# Side-chain swaps in a minibinder against an Armatimonadota photo-lyase

The target is deoxyribodipyrimidine photo-lyase from an Armatimonadota bacterium, possibly a single domain of it.

Target sequence: MKQVVWLLEDSLGPIDPALKALTEAPAVYIYDEERLRTHPTSFKRLFFIYESLVETFAGRSAPCEIRRGNLVREMIDFCRKYGAEEIHVTRSPSPAYRLWTEQLRHTLVVVEYAPETLVKWSGRPPRRFLELWERAYPQLLPEAGAASDEAEES

Starting binder: MQNDKEQLEVLIELLKKLARERGMTAEELAEEFKEFRKAMEGKHYKRFKITLEEFIEAFKELIQ

A model of the two together, with the target as the first chain:
């Protein structure tokens, strides 16, 4: 079964789990224009993503593409271009990611990889940025805790 | 297969579209170019696969 890698800005880099697993698969990143219109992103951030993609693609012999437009449409077209039936992607916490994967699964197999993290993440998914920061920040400090993780699991 | 120039052109065309949609003033565009120029003249120049002059030319029509 032919496979492609779908890259998201959340885990750009050569150590992306899906990219690492599939060294010979074509890879794509897609600027979703609707999300960029409704959630304004600075040009500096868009350049940073581009720079990160250039670094991520460096040394890779398989085809690597950057696209723009409607993410689901472009992803389906990319799969069709390379005869792929499976999209391999490192999971994102973004609500947009969940909507995109729901739509893509009507047509294609989406294989999700766990993100590589500096922090063990447990309990319910965060609902807001501040809640996410409050849960992550203590775990980035030396006293942050396995105790918190275990309590939330129960 | 998409080459390096084609990859950069995707970004340039996206930025042109966003600048128009956001109704960016000449001052706002100049500020964004200042950040790009700084990145291009610094340690990241080789990563962009394009010269600063080529980038400015691509945006010329927006600046007037």
């Amino acid at each position: 079964m032919k496979q492609v890698v779908w890259l998201l800005e959340d885990s750009l880099g050569p150590i992306d789990p899906a990219l690492k697993a599939l060294t010979e698969a074509p890879a794509v990143y897609i600027y979703d224009e609707e999300r960029l219109r409704t959630h304004p992103t600075s040009f500096k951030r868009l350049f940073f993503i581009y720079e990160s993609l250039v670094e991520t693609f460096a040394g890779r012999s398989a085809p690597c593409e950057i696209r723009r437009g409607n993410l689901v449409r472009e992803m389906i077209d990319f799969c069709r271009k390379y005869g792929a039936e499976e999209i391999h992607v490192t999971r994102s916490p973004s609500p947009a990611y969940r909507l995109w994967t729901e739509q893509l699964r009507h047509t294609l197999v989406v294989v999700e990889y766990a993100p590589e993290t500096l922090v063990k993440w447990s309990g319910r998914p965060p609902r807001r940025f501040l809640e996410l920061w409050e849960r992550a920040y203590p775990q980035l400090l030396p006293e942050a805790g396995a105790a918190s993780d275990e309590a939330e699991e129960s | 297969m998409q080459n390096d120039k084609e990859q950069l052109e995707v970004l340039i065309e996206l930025l042109k579209k966003l600048a128009r949609e956001r109704g960016m003033t000449a001052e706002e565009l100049a500020e964004e170019f200042k950040e790009f120029r700084k990145a291009m003249e610094g340690k990241h120049y080789k990563r962009f696969k394009i010269t600063l002059e080529e980038f400015i030319e691509a945006f010329k029509e927006l600046i007037q």

All structures and binding outcomes here come from computation, not measurement.

## Lys17→Arg + Lys49→Arg

These swaps leave predicted binding essentially unchanged from the start. In the binder's first helix, Arg17 keeps the salt bridge to target Glu33, but lies near the like charges of target Arg37 and Arg68. Loop position 49 makes no consistent contact with either side chain. The starting design remains the running best.

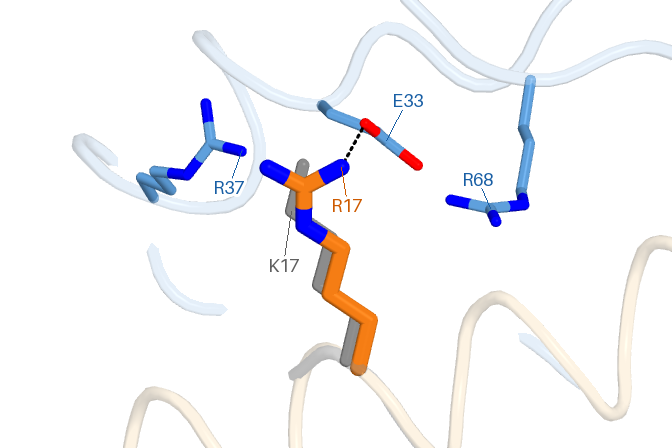
Lys17→Arg near target Glu33, Arg37 and Arg68, with the old side chain gray, the new one orange and target residues blue. These views use one predicted model apiece and draw its polar contacts as dashes; some don't hold up in repeat predictions, and the text doesn't count them.

## Ala39→Glu

This swap is predicted to be tolerated, without benefit. In the binder's second helix, Glu39 reaches target Leu130, where alanine had no stable partner. Contacts elsewhere are both gained and lost, and the swap is not kept.

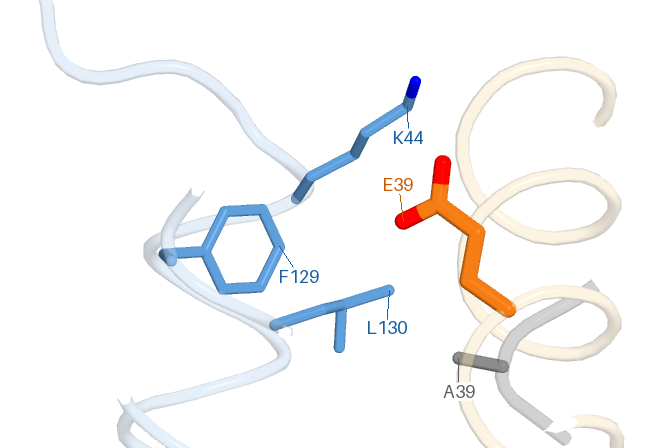
Ala39→Glu near target Lys44, Phe129 and Leu130, with the old binder overlaid on the new pose.

## Gln7→Lys + Leu8→Pro + Leu15→Ile + His44→Gly

Predicted binding is greatly reduced, and the binder cannot be placed reliably. Previously, Gln7 hydrogen-bonded to the backbone of target Cys64 and His44 to target Glu51, while the leucines met target Tyr50, Phe43, Leu46 and Phe47. Proline lacks a backbone hydrogen-bond donor and may disrupt the first helix, though no swap is isolated.

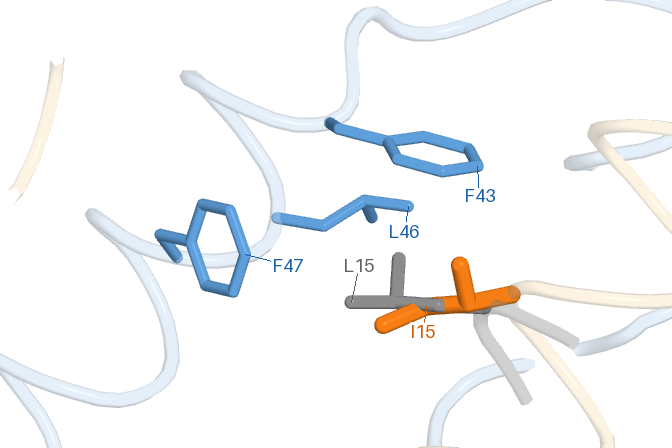
Leu15→Ile overlaid on the earlier pose, beside target Phe43, Leu46 and Phe47.

## Leu15→Ile + Lys17→Met + Tyr45→Arg + Glu61→Asp

The combination has little effect on predicted binding. Ile15 retains target Phe43 and Phe47 but loses Leu46. Met17 gives up the salt bridge to target Glu33, while loop residue Arg45 forms one with target Glu55, so the changes may offset each other. Position 61 stays off the interface, and the running best stands.

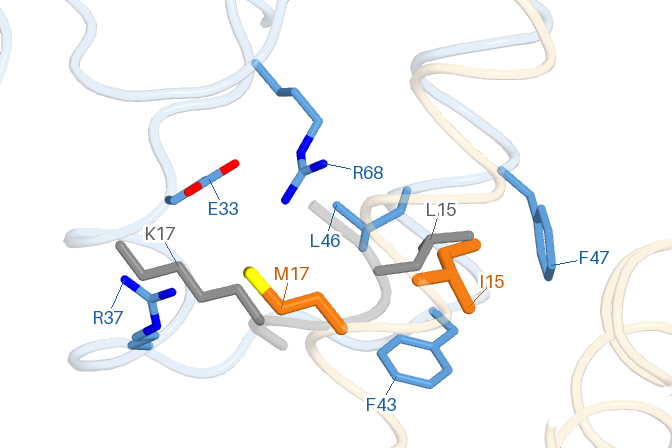
Leu15→Ile + Lys17→Met near target Glu33, Arg37, Phe43 and Phe47.

## Asp4→Phe + Leu8→Met + Glu21→Tyr + Phe55→Met

Predicted binding is again about unchanged. The new rings of Phe4 and Tyr21 rest against target Val54 and Arg37, respectively. However, Met8 only grazes target Tyr50, Met55 loses a faint contact with target Phe47, and Gln7 loses its hydrogen bond to target Cys64. None of the swaps is retained.

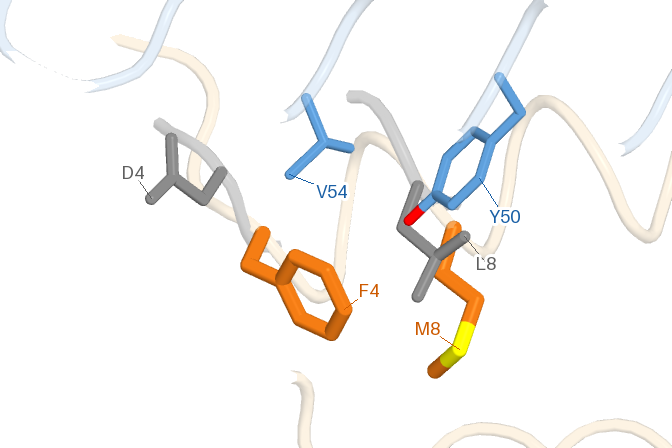
Asp4→Phe + Leu8→Met near target Tyr50 and Val54, with the old binder overlaid on the new pose.

## Leu11→Phe

This swap is predicted to be advantageous and becomes the running best. In the first helix, Phe11 keeps leucine's contacts with target Leu46, Phe47 and Tyr50 and also reaches target Tyr31. The larger ring probably fills this aromatic patch more completely. The binder also repositions, letting its Glu32 and Glu35 form salt bridges with target Lys44.

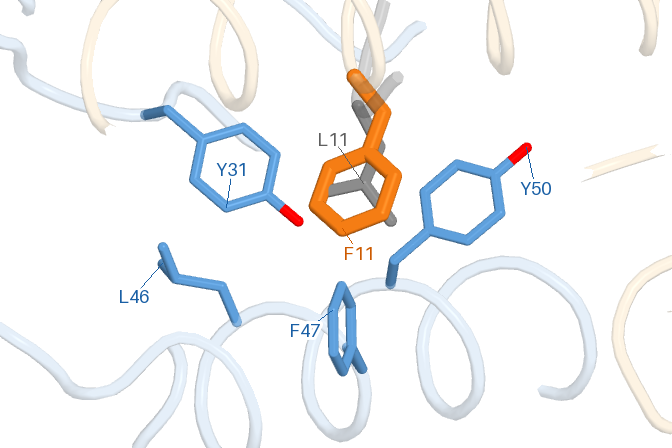
Leu11→Phe among target Tyr31, Leu46, Phe47 and Tyr50, with the old binder overlaid on the new pose.

## Phe11→Leu + Lys17→Ala + Phe33→His + Tyr45→Gln

Together these swaps reduce predicted binding. Leu11 no longer reaches target Tyr31, Ala17 cannot pair with target Glu33, His33 leaves target Phe47 and Gln45 leaves target Trp133. The binder moves and its salt bridges to target Lys44 disappear. Reversing the previous gain probably contributes, and Phe11 is kept.

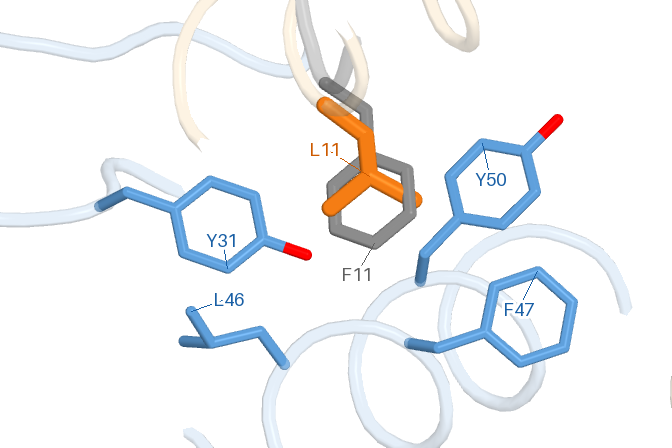
Phe11→Leu beside target Tyr31, Leu46, Phe47 and Tyr50.

## Gln7→Asn + Val10→Leu + Phe11→Arg + Lys17→Met

This design is predicted to be severely damaging and yields no dependable binding geometry. Arg11 would put a charge into the patch around target Leu46 and Phe47, a plausible cause. The shorter Asn7 might also miss the backbone of target Cys64, and Leu10 might crowd target Ile66, Arg67 and Arg68, where valine sat.

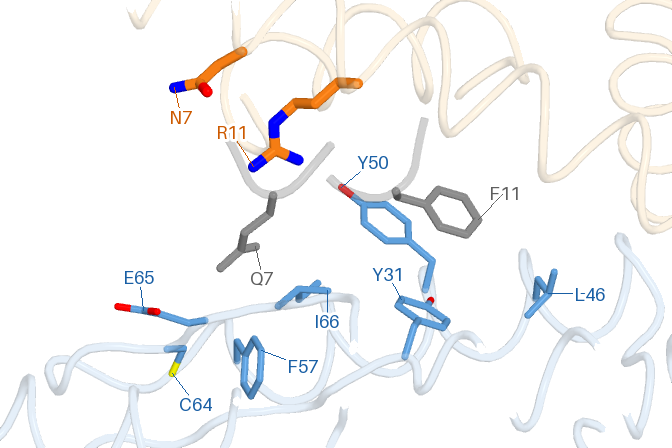
Phe11→Arg + Gln7→Asn overlaid on the earlier pose, near target Tyr31, Leu46, Tyr50 and Cys64.

## Leu8→Arg + Glu32→Ile + Ala39→Glu + Lys49→His

Predicted binding is improved, and all four swaps enter the running best. Ile32 trades a salt bridge with target Lys44 for nonpolar contact with that residue and target Phe43, while Glu39 now supplies a bridge to Lys44. His49 keeps target Val54 and adds a backbone hydrogen bond with target Glu51, though Arg8 only brushes target Tyr50. Glu39 alone was neutral earlier, so any benefit from it may depend on its surroundings.

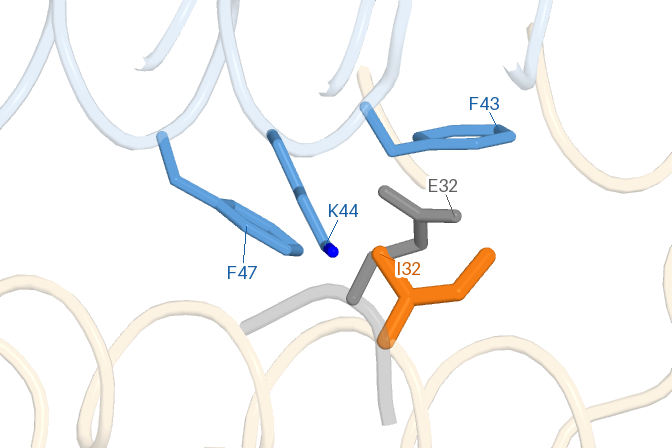
Glu32→Ile beside target Phe43, Lys44 and Phe47.

## Gln2→Leu + Leu14→Ala + Met24→Glu + Tyr45→Phe

A large reduction in predicted binding follows, and the binder changes position. Leu2 loses the hydrogen bond to the backbone of target Ile66. Ala14 retains target Tyr31 but not Glu33 or Leu36, and Glu24 sets a charge against target Phe43. These changes apparently outweigh the new contacts of Phe45 with target Phe48, Glu51 and Glu55.

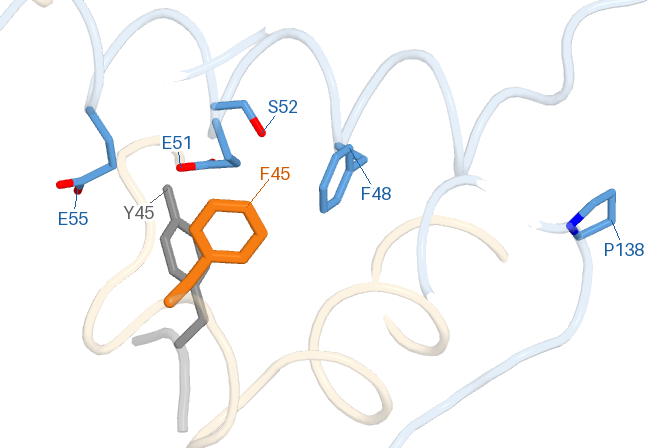
Tyr45→Phe near target Phe48, Glu51 and Glu55.

## Leu15→Ile + Ile50→Leu

The pair is predicted to be tolerated, with no clear gain. Ile15 holds target Phe43 and Leu46 but lets go of Phe47, while loop residue Leu50 gains a backbone hydrogen bond with target Glu51. The running best is unaltered.

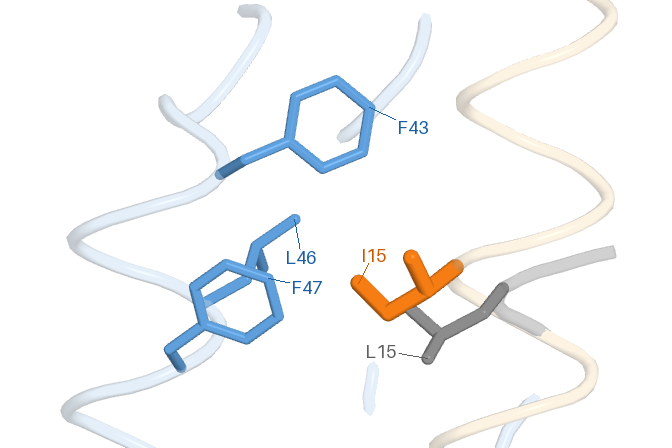
Leu15→Ile beside target Phe43, Leu46 and Phe47.

## Arg22→Met

Predicted binding is reduced by this single swap. Late in the first helix, Met22 still lies against target Phe43 but cannot reproduce arginine's hydrogen bond to the backbone of target Thr41. That bond probably helps secure this end of the helix, and Arg22 stays.

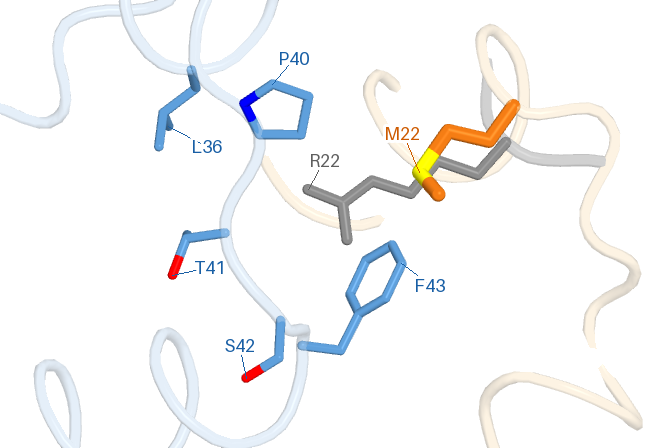
Arg22→Met near target Pro40, Thr41 and Phe43.

## Leu15→Met + Ala19→Leu + Leu29→Val + Tyr45→Trp

These swaps are predicted to be damaging. Positions 15, 19 and 29 keep their partners around target Phe43, and Trp45 adds contacts with target Phe48, Glu51 and Trp133. Binder Phe36 loses target Lys44, but the contacts offer no clear explanation for the decline.

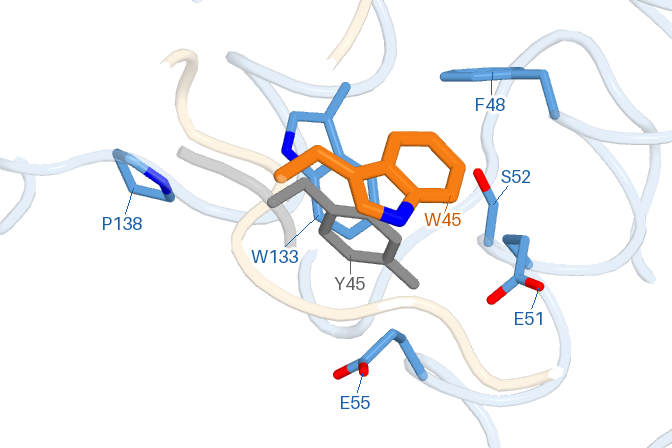
Tyr45→Trp near target Phe48, Glu51 and Trp133.

## Gln7→Met + Ile50→Leu

This pair improves predicted binding and becomes the running best. Met7 gives up the hydrogen bond to target Cys64 but nestles among target Phe57, Cys64 and Ile66, a nonpolar site that seems to suit it. Leu50 now lies firmly against target Tyr50 and makes a backbone hydrogen bond with target Glu51, while Arg8 gains one with Tyr50. Leu50 brought no gain alongside Ile15, which points toward Met7 without isolating it.

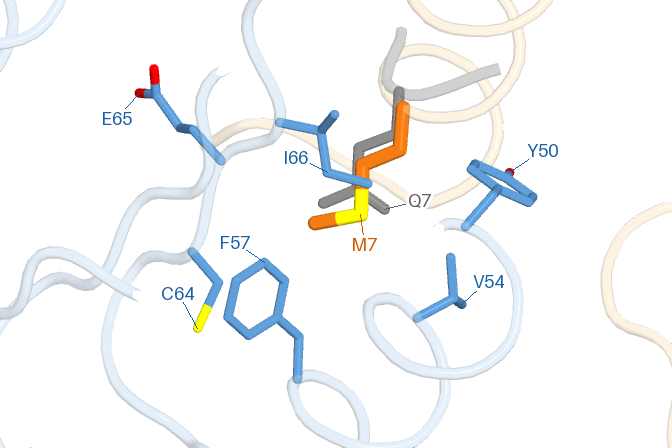
Gln7→Met beside target Phe57, Cys64 and Ile66.

## His44→Phe

The swap is predicted to be damaging. Loop residue His44 has no persistent partner in the running best, whereas Phe44 meets target Phe48. The added contact does not explain the decline, and histidine is retained.

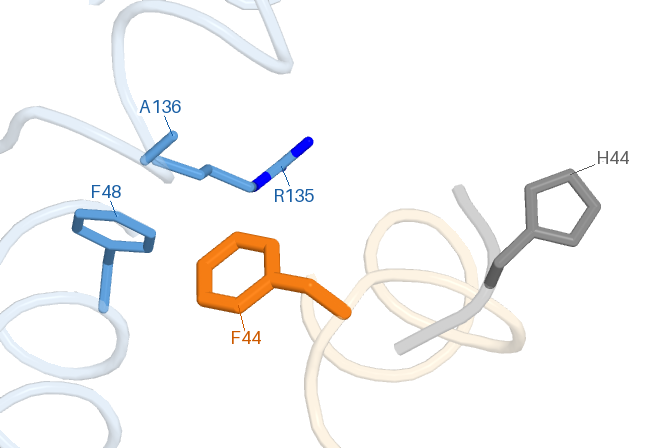
His44→Phe near target Phe48, Arg135 and Ala136, with the old binder overlaid on the new pose.

## Leu14→Phe + Leu18→Met + Phe33→Ala + Tyr45→Asp

Predicted binding is sharply reduced. Phe14 extends to target Leu46 and Arg68, and Met18 also reaches Leu46, possibly crowding it. Ala33 still touches target Phe47 but offers far less surface. Asp45 loses a faint contact with target Glu51, and Arg8 loses its hydrogen bond with target Tyr50. The individual effects cannot be separated.

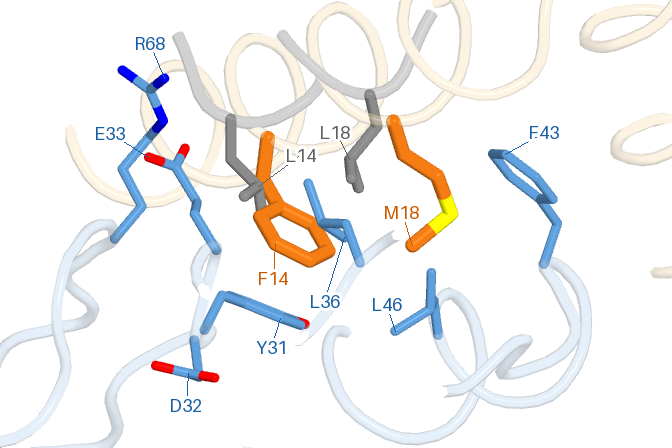
Leu14→Phe + Leu18→Met near target Tyr31, Leu36, Phe43, Leu46 and Arg68.

## Phe48→Lys

This binder loop swap reduces predicted binding. Binder Phe48 rests against target Glu51, but lysine finds no lasting partner despite its complementary charge. His49 loses its hydrogen bonds with target Glu51 and Glu55, and Leu50 leaves target Tyr50. The ring therefore seems to hold the loop in place, and it is kept.

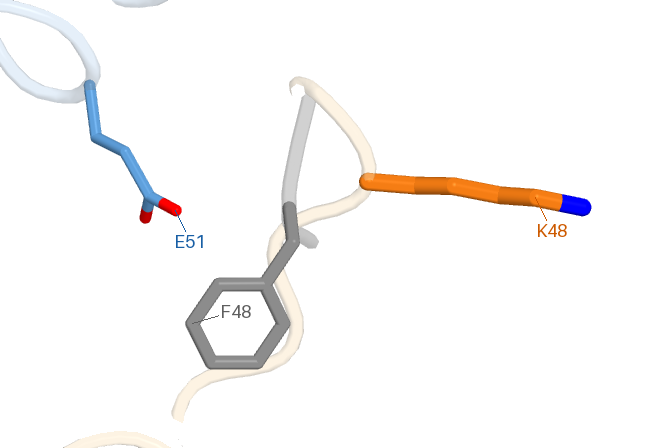
Phe48→Lys beside target Glu51.

## Lys43→Val + His44→Phe

Together the swaps are predicted to be damaging. Neither original residue engages the target consistently, whereas Val43 meets target Phe129 and Leu130, and Phe44 meets target Phe48 and Glu51. Arg8 loses its hydrogen bond with target Tyr50. Phe44 was already unfavorable alone, and Val43 does not rescue it.

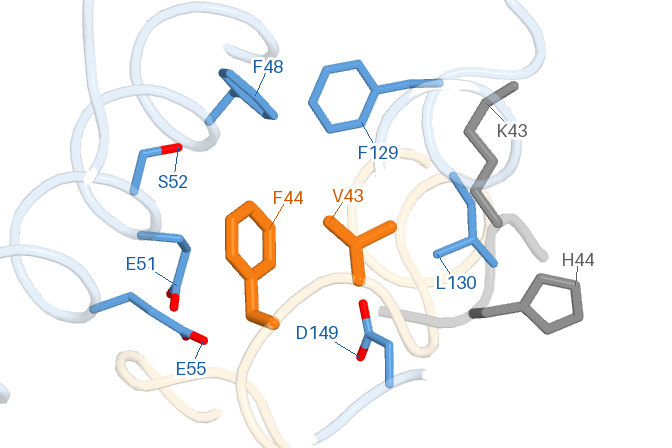
His44→Phe + Lys43→Val near target Phe48, Glu51, Phe129 and Leu130, with the old binder overlaid on the new pose.

## Phe33→His + Lys43→Val

Predicted binding is reduced here too. In the second helix, His33 still contacts target Phe47, while Val43 makes no stable contact. The more polar histidine may suit that aromatic partner less well, consistent with the other designs that remove Phe33, although none changes it alone.

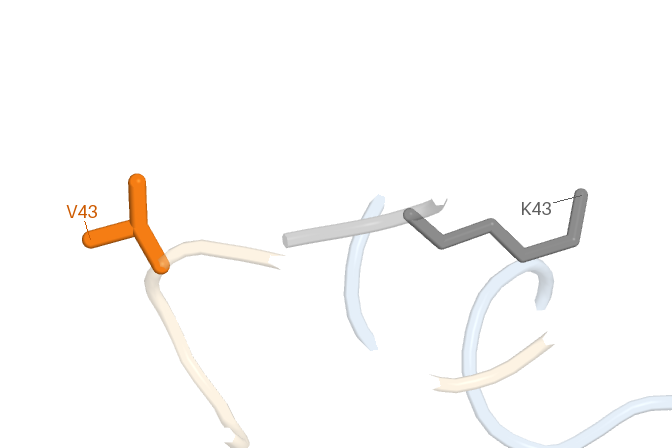
Lys43→Val, with the old binder overlaid on the new pose and no target residue close enough to draw.

## The best design and what the target favors

The best design carries Gln7→Met + Leu8→Arg + Leu11→Phe + Glu32→Ile + Ala39→Glu + Lys49→His + Ile50→Leu. Its predicted binding is greatly improved over the start, and its interface is modelled with confidence.

Final binder: MQNDKEMREVFIELLKKLARERGMTAEELAEIFKEFRKEMEGKHYKRFHLTLEEFIEAFKELIQ

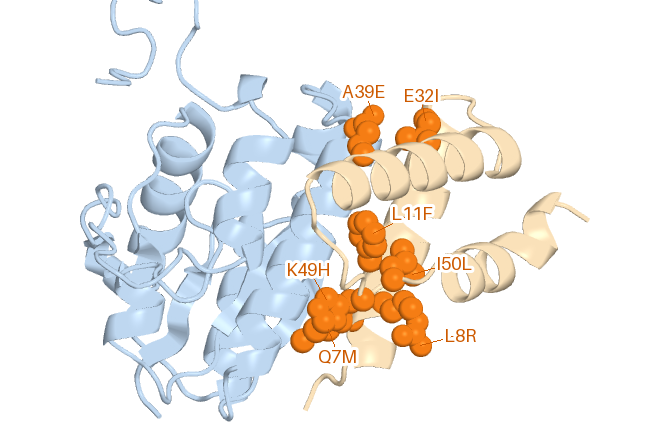
The final complex, with the target pale blue, the binder pale orange and side chains that differ from the start as orange spheres.

The predictions favor a nonpolar face on the binder's first helix. Phe11, the best-supported gain, spans target Tyr31, Leu46, Phe47 and Tyr50. Met7 and Val10 cover the strand around target Ile66, and leucines at 14, 15 and 18 continue across target Leu36 and Phe43, with isoleucine tolerated at 15. From the second helix, Ile32, Phe33 and Phe36 cover target Phe43, Phe47 and Phe48.

Around this core, the models favor a hydrogen-bond donor such as arginine at 22 for the backbone of target Thr41, and acidic side chains at 35 and 39 for target Lys44. In the binder loop, Phe48 appears to position His49 and Leu50 against target Tyr50, Glu51 and Glu55.

The predictions disfavor methionine at 22, phenylalanine at 44 and lysine at 48, each tested alone. Combined swaps also caution against proline in the first helix, charge at 11 or 24, markedly smaller or larger residues at 14, and removing Phe33. Extra hydrophobic contacts from positions 43 to 45 bring no predicted gain in any design that adds them.